# Nanobody design against a YdhG-like domain-containing protein

The site on this target, a YdhG-like domain-containing protein from Actinomycetota, mixes aromatic, polar and charged side chains across strands and loops. A binder has to cover the nonpolar surfaces without stranding polar groups that would otherwise be solvated by water. All structures and binding effects here come from computation, and none has been measured.

Target sequence: MQAYIAAMPDWKSGVGRRLDALIERTVPGVRKAVKWNSPLYGGEGEGWFLGIHCFKRYVKLAFFRGTSLDPMPPGESRSNDTRYFHIHEGDDLDERQLADWVRQASQLPGERM

Starting nanobody (VHH): QVQLQESGGGLVQAGGSLRLSCAASGNTFSTRIYGWYRQAPGKEREFVAGISNEGSTNYADSVKGRFTISRDNAKNTVYLQMNSLKPEDTAVYYCAVFENFLPDDLGDVDYWGQGTQVTVSS

Structure prediction before any mutation:
Amino acid sequence: MQAYIAAMPDWKSGVGRRLDALIERTVPGVRKAVKWNSPLYGGEGEGWFLGIHCFKRYVKLAFFRGTSLDPMPPGESRSNDTRYFHIHEGDDLDERQLADWVRQASQLPGERM
Amino acid sequence: QVQLQESGGGLVQAGGSLRLSCAASGNTFSTRIYGWYRQAPGKEREFVAGISNEGSTNYADSVKGRFTISRDNAKNTVYLQMNSLKPEDTAVYYCAVFENFLPDDLGDVDYWGQGTQVTVSS
């Protein structure tokens, strides 16, 4: 996990560090793995509630049970349950909203990868 | 930049087999995730199979047990072995490279190949 975050290109490494710290504070003992070239976070039990996906121009957060979150993350997906949140260079991160989504998502059934 | 070139398509009878190849350019092949998609006439492009940099695989339900994705890091090549072919497998098959595995989000594919036609006659 930490080696992946440190190797994230340009401004994304800083965002990765902020997100990782926020997730750890919000869900103590959170499970972490890198699978399919993506950081994954899981609560108790099996499965994953959040993925961090690096793209050329943005970082995409995947909330695998995102349709069950309040408020629902704005990024639509083709799946029935997943919602996305996009982070671009220079965005001000609403860490309260992000932490609230992380807390809610950690209490829902995880996604198998 | 990565360039992808598919080959191995053609006409085959139902029940037959084909092996598709995707030659990838670039010096980072072993660290990348690759996949195959297909598009039949009048339909949206759909996921067929994916292979991670660690060799883990994922398949669409419609092809499980019949298709096998593999990779050869020494040759910078991804393969799709297609067995027990059916007329509904008729499509243009595209090689794709991903930074992340989100098979239902076509907008996040990094690079597409040119496509190779597969036609399965009854």
């Amino acid at each position: 996990m930490q080696a992946y975050i440190a190797a994230m290109p340009d401004w994304k490494s800083g965002v990765g560090r902020r997100l990782d710290a926020l997730i750890e504070r919000t869900v103590p003992g959170v499970r972490k793995a890198v699978k399919w070239n993506s950081p994954l976070y899981g609560g108790e039990g099996e499965g994953w509630f959040l993925g961090i996906h690096c793209f050329k121009r943005y970082v995409k957060l995947a909330f695998f049970r995102g349709t069950s979150l309040d408020p629902m993350p704005p990024g639509e997906s083709r799946s029935n349950d997943t919602r996305y949140f996009h982070i671009h260079e220079g965005d001000d991160l609403d860490e309260r909203q992000l932490a609230d989504w992380v807390r809610q998502a950690s209490q829902l059934p995880g996604e198998r990868m | 930049q990565v360039q992808l070139q598919e080959s191995g398509g053609g006409l085959v009878q139902a029940g037959g087999s084909l092996r598709l190849s995707c030659a990838a350019s670039g010096n980072t092949f072993s660290t990348r995730i690759y996949g195959w998609y297909r598009q039949a006439p009048g339909k949206e492009r759909e996921f067929v199979a994916g292979i991670s940099n660690e060799g883990s695989t994922n398949y669409a339900d419609s092809v499980k047990g019949r298709f096998t994705i593999s990779r050869d890091n020494a040759k910078n090549t991804v393969y799709l072995q297609m067995n027990s072919l059916k007329p509904e497998d008729t499509a243009v098959y595209y090689c794709a490279v991903f930074e992340n595995f989100l098979p239902d989000d076509l907008g996040d594919v990094d690079y597409w190949g040119q496509g190779t036609q597969v036609t399965v006659s009854s």

Residues are numbered sequentially along each chain, not by an antibody scheme. Every edit is in the binder, and each candidate is compared with the reference, the best design up to that point. The first reference is the starting nanobody, which has no reliable modelled placement on the target.

1. I33M in CDR1, G50S in CDR2 and N100F in CDR3 are together predicted to be harmful. They swap a branched hydrophobe for a flexible one, add a hydroxyl and replace an amide with a ring. Neither this candidate nor the reference docks convincingly, so no contact explains the decline.

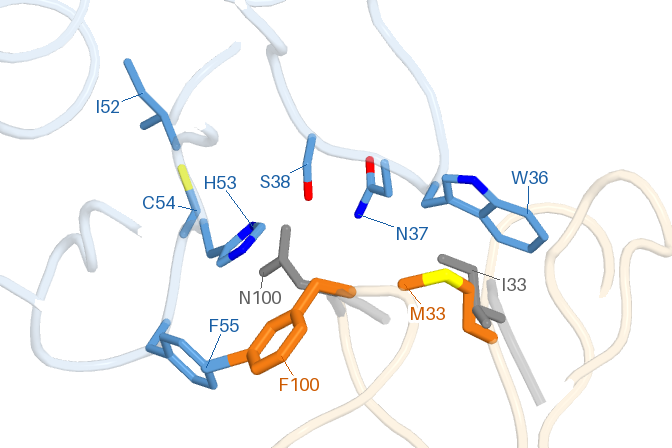
N100F and I33M near target Trp36, His53 and Phe55, with old side chains in gray, new ones in orange and target residues in blue. The close-ups each come from a single predicted structure, whose polar contacts are dashed; the description keeps to bonds found in a majority of the models.

2. With G50W alone, the nanobody is predicted to bind more weakly. Its placement is still uncertain. Since the edit puts the largest side chain where there was none, it may crowd the base of CDR2.

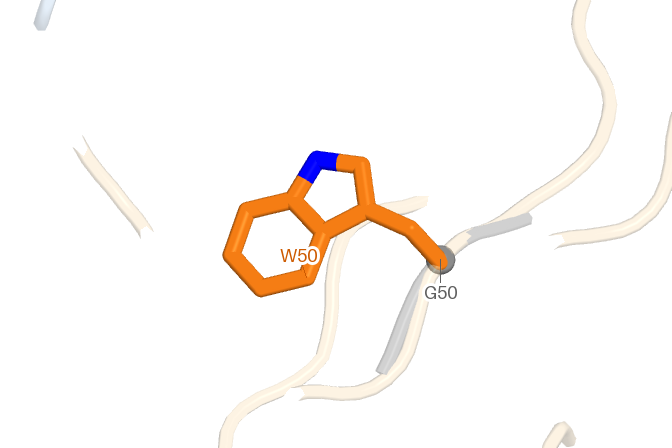
G50W, with the old binder laid onto the new pose and no target residue close enough to draw.

3. The pair E54Y (CDR2) and L102Y (CDR3) is predicted to be harmful. Tyrosine can both pack and hydrogen-bond, but adding it to these loops yields no dependable pose in which to judge either role.

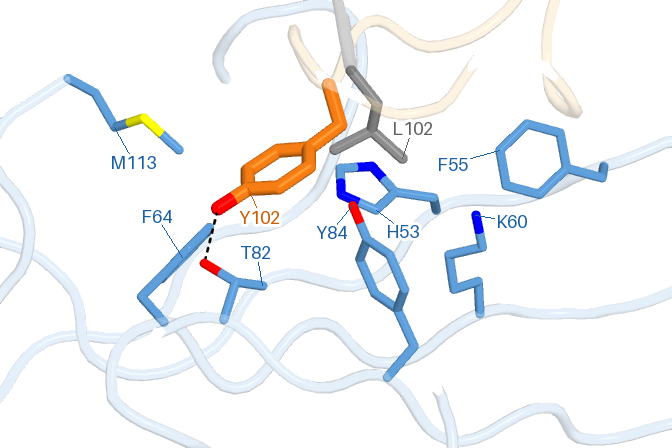
L102Y with target His53, Phe55, Phe64 and Tyr84.

4. I51L, in CDR2, is predicted to be harmless but brings no gain. Moving a branch point preserves size and hydrophobicity, and the binding mode remains unresolved. The edit is not kept.

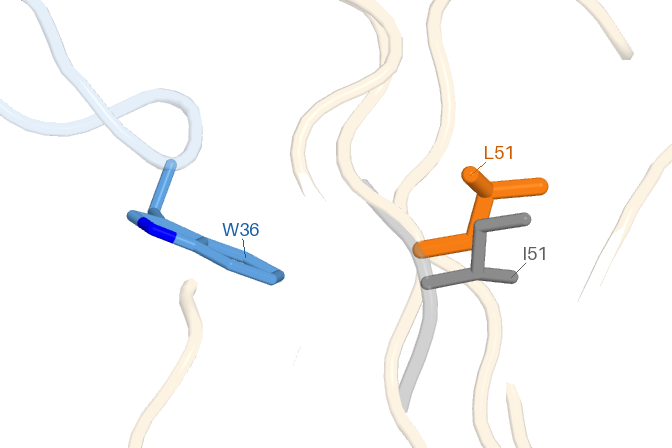
I51L with target Trp36.

5. A candidate carrying N100G, L102N and D108S is predicted to bind more weakly. CDR3 loses an amide at one position, a hydrophobe at another and a negative charge at the third. Without a trustworthy complex, the cause is unclear.

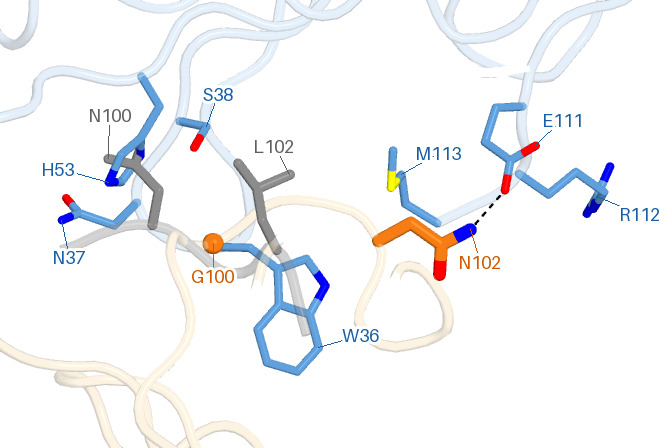
N100G and L102N near target Trp36, His53 and Met113.

6. Combining S52V in CDR2 with L102R is predicted to be harmful. One edit trades a hydroxyl for a branched hydrophobe, and the other puts a long cation in CDR3. Neither can be assigned a target partner.

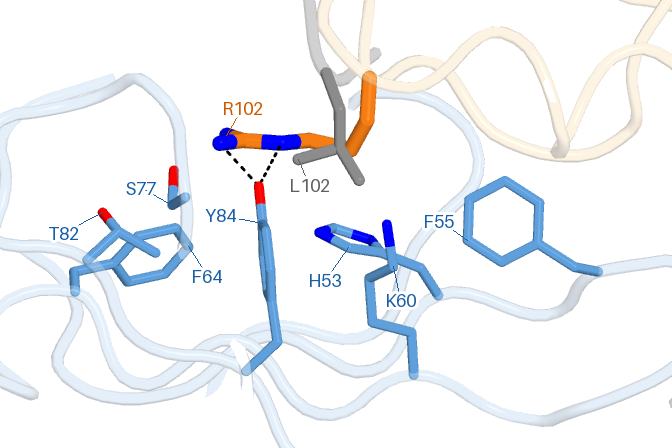
L102R with target His53, Lys60, Phe64 and Tyr84.

7. S52M and T57S in CDR2, with D104N in CDR3, give a design predicted to bind more weakly. The longer side chain at 52, the missing methyl at 57 and the neutralized acid at 104 leave the docking as uncertain as before.

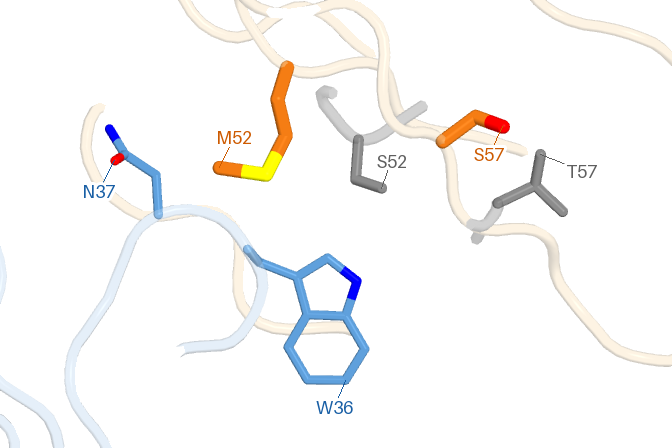
S52M and T57S near target Trp36 and Asn37.

8. S52R with N58R is also predicted to be harmful. Two arginines make CDR2 bulkier and more positive. That might suit a site bearing lysines and arginines poorly, though the model is too uncertain to show repulsion.

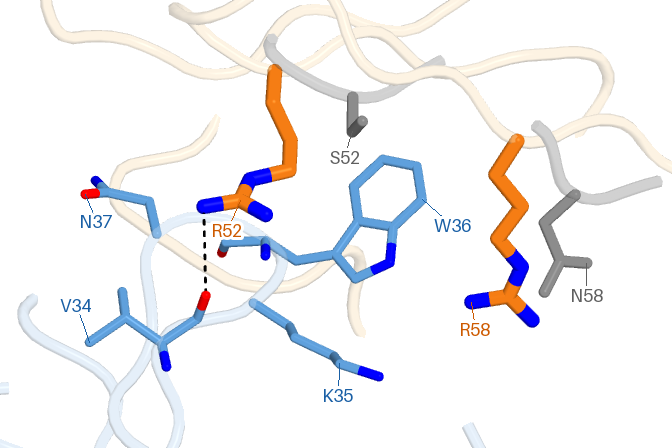
S52R and N58R near target Lys35, Trp36 and Asn37.

9. With S52F and D108E, the nanobody is predicted to bind more weakly. The edits add a ring to CDR2 and lengthen an acid in CDR3, again without a credible pose. The starting design is still the reference.

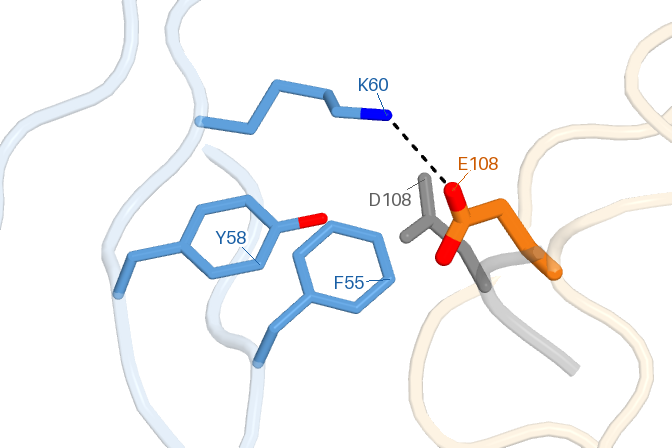
D108E with target Phe55, Tyr58 and Lys60.

10. S52A, L102T and D104R together are predicted to be helpful, and the candidate becomes the reference. A defined pose now emerges. Binder Ala52 rests against target Trp36, Thr102 grazes target His53 and Tyr84, and Arg104 just reaches target Glu111. A methyl group is a plausible fit beside the indole of Trp36, and reversing the charge at 104 may remove repulsion from Glu111. The gain cannot be divided among the three edits.

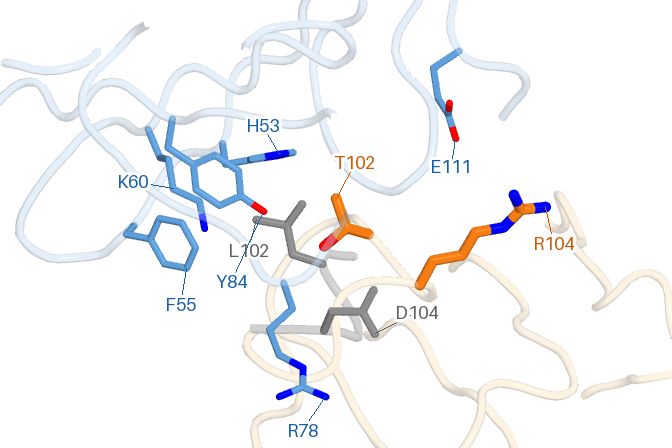
L102T and D104R near target His53, Tyr84 and Glu111.

11. Adding I33H and F101L gives a candidate predicted to bind more tightly, and both edits carry forward. Binder Ile33 only lay against target Trp36, whereas His33 keeps that contact and hydrogen-bonds to the Trp36 backbone. Phe101 also leaned on Trp36, but Leu101 sits on the target's strands, against Ser38, Gly51, Ile52, His53 and Ala62. The small residues there probably leave a hollow that suits leucine. Elsewhere, binder Phe98 now meets Trp36 and Asp105 bonds to the backbone of target Arg78, while Glu99 loses a backbone hydrogen bond to target Asn37. Neither edit is tested alone.

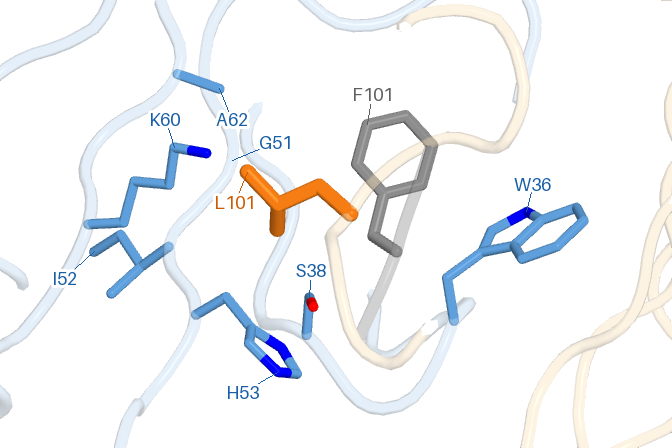
F101L with target Trp36, Ser38, Gly51, Ile52, His53 and Ala62.

12. With the single CDR2 edit N58A, the nanobody is predicted to bind far more tightly, making this the new reference. Binder Asn58 hydrogen-bonded to the backbone of target Arg112; Ala58 gives that up for nonpolar contact with target Met113. CDR3 gains too: Glu99 hydrogen-bonds to target His53, Asp105 to target Ser77, and Arg104 presses against target Glu111. The smaller side chain seems to let the whole interface seat better, which would outweigh the lost bond.

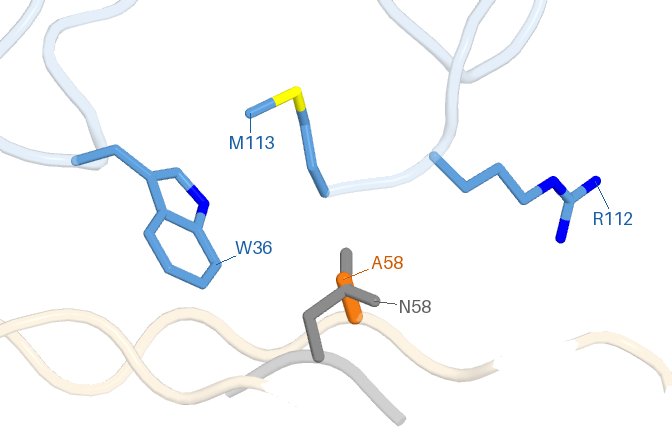
N58A with target Trp36, Arg112 and Met113.

13. N100G plus D108S is predicted to be very harmful. In the reference, binder Asn100 hydrogen-bonds to target Lys60 and Tyr84, and Asp108 forms a salt bridge with Lys60. Gly100 only skims target Trp36, Ser38 and His53, and Ser108 finds no lasting partner. Binder Leu101 shifts from target Phe64 toward Lys60, Thr102 picks up Phe64, and Ala58 leaves Met113. Stripping both polar partners from Lys60 probably unsettles the loop.

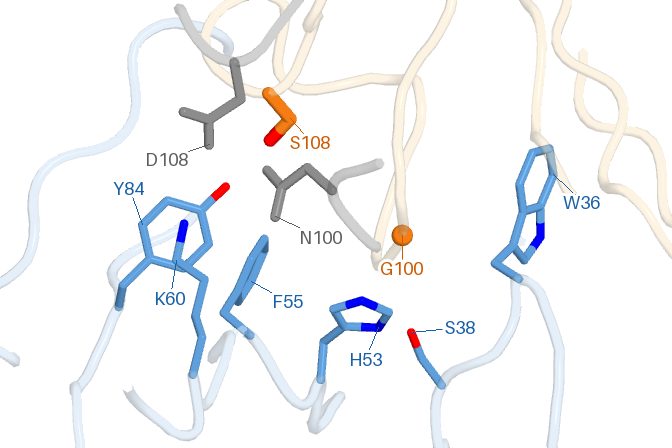
N100G and D108S near target His53, Lys60 and Tyr84.

14. The combination E54Y, N100E and L101I is predicted to bind far more weakly. The pose is no longer reliable, and all three positions had contacts to lose. Binder Glu54 lay along target Lys35 and bonded to the Trp36 backbone, Asn100 held Lys60 and Tyr84, and Leu101 covered the strand surface. Isoleucine branches closer to the backbone and may fit that surface badly, but any of the edits could be responsible.

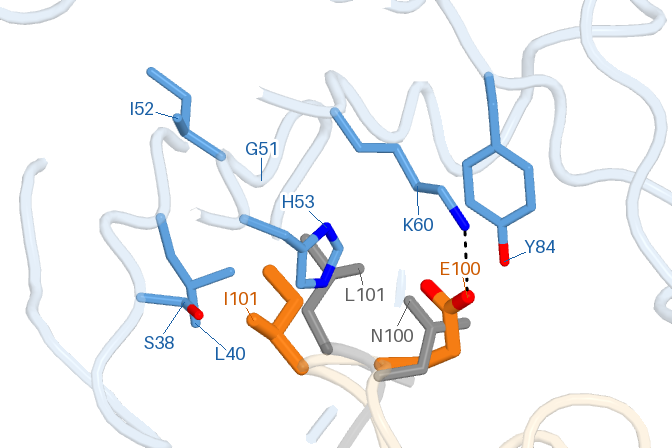
L101I and N100E near target Ile52, His53, Lys60 and Tyr84.

15. On its own, N100G is predicted to be harmful, though less so than in candidate 13. The hydrogen bonds to target Lys60 and Tyr84 give way to glancing contacts with Trp36, Ser38, His53 and Phe55. Binder Leu101 again trades Phe64 for Lys60, while Ala58 and Arg104 lose their packing with target Met113 and Glu111. The amide appears to help hold the wider interface in place.

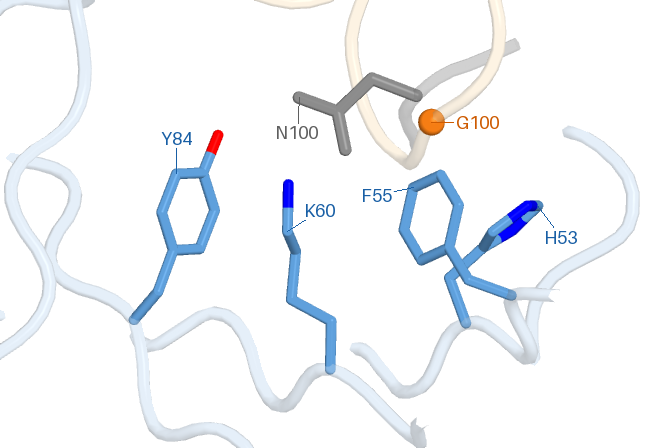
N100G with target His53, Phe55, Lys60 and Tyr84.

16. N100G paired with T102N is predicted to be neutral, so the reference stays. Gly100 again lacks the amide's bonds, and binder Asp105 stops packing against target Tyr84. However, where Thr102 merely brushed target Phe64, Tyr84 and Met113, Asn102 hydrogen-bonds to Ser79 and Tyr84. Comparison with candidate 15 suggests that an amide at 102 makes up for the one removed at 100.

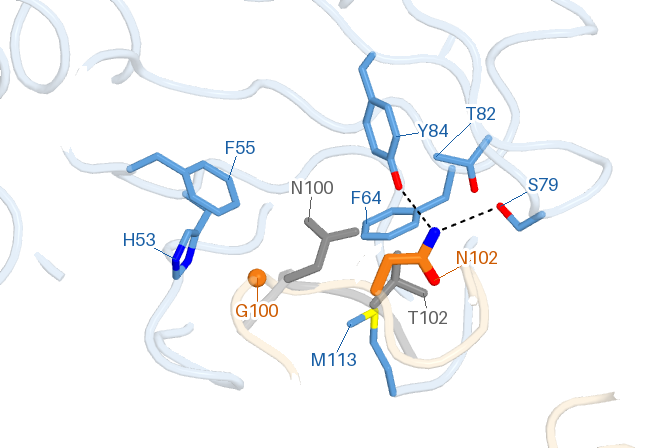
N100G and T102N near target His53, Ser79 and Tyr84.

17. D108S alone is predicted to be harmless, with no gain to justify keeping it. The salt bridge to target Lys60 disappears, and Ser108 makes only faint contact with target Tyr84. Binder Asn100 loses its bonds to both residues, and Glu99 comes away from target Phe55. In exchange, binder Thr102 packs against Tyr84 and hydrogen-bonds to it. As in candidate 16, position 102 seems to compensate, which it does not do in this way in candidate 13.

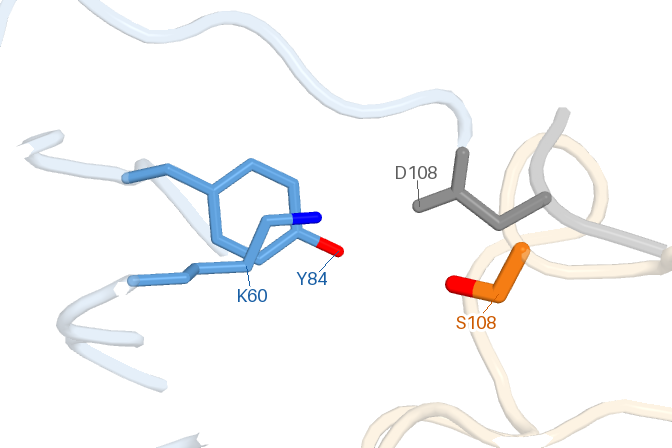
D108S with target Lys60 and Tyr84.

18. With A52Y, E54G and D105W, the nanobody is predicted to bind much more weakly. No dependable placement remains. Tyrosine may be too large where binder Ala52 met target Trp36, and glycine has no side chain to replace that of Glu54 beside target Lys35. Tryptophan cannot reproduce the carboxylate of Asp105, which hydrogen-bonded to target Ser77, Tyr84 and the Arg78 backbone. The separate costs are unknown.

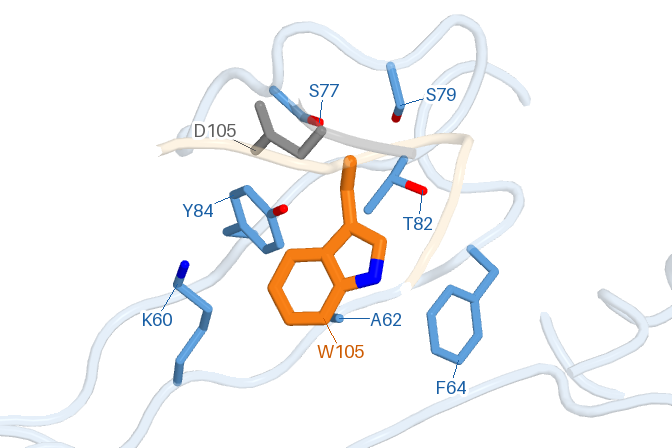
D105W near target Phe64, Ser77, Ser79 and Tyr84, with the variant laid onto the earlier design's pose.

The best design overall is candidate 12, which carries I33H, S52A, N58A, F101L, L102T and D104R. It is predicted to bind far more tightly than the starting nanobody, although its modelled interface is only moderately certain.

Final sequence: QVQLQESGGGLVQAGGSLRLSCAASGNTFSTRHYGWYRQAPGKEREFVAGIANEGSTAYADSVKGRFTISRDNAKNTVYLQMNSLKPEDTAVYYCAVFENLTPRDLGDVDYWGQGTQVTVSS

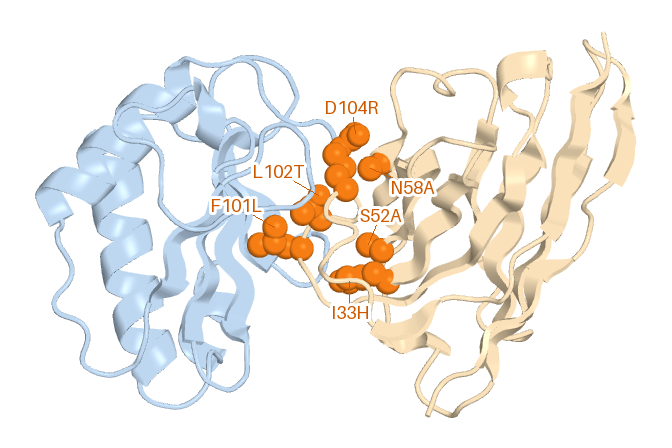
The whole final complex, with the target in pale blue, the binder in pale orange and side chains that differ from the start as orange spheres.

The predictions favor a binder that surrounds target Trp36 and covers the strand surface near Gly51 and Ala62. Binder His33, Ala52, Ser56, Phe98 and Pro103 enclose the tryptophan, with His33 and Glu54 bonding to its backbone. Leucine at 101 fits the strands and reaches target Phe64. A small nonpolar residue at 58, against target Met113, has the clearest support from a single edit.

Around this packing, the predictions favor polar partners: binder Glu99 for target His53, Asp105 for the Ser77–Arg78 loop and Tyr84, and Arg104 in a salt bridge with Glu111. Target Tyr84 also appears to need a hydrogen bond from position 100 or 102. Asp108 pairs with target Lys60 but looks dispensable while Asn100 is present.

The predictions argue against removing Asn100 without a substitute, above all together with Asp108, and against tryptophan at 50. Side chains larger than alanine or serine at 52, and replacements for Glu54, Leu101 or Asp105, also warrant caution, though each is tried only alongside other edits.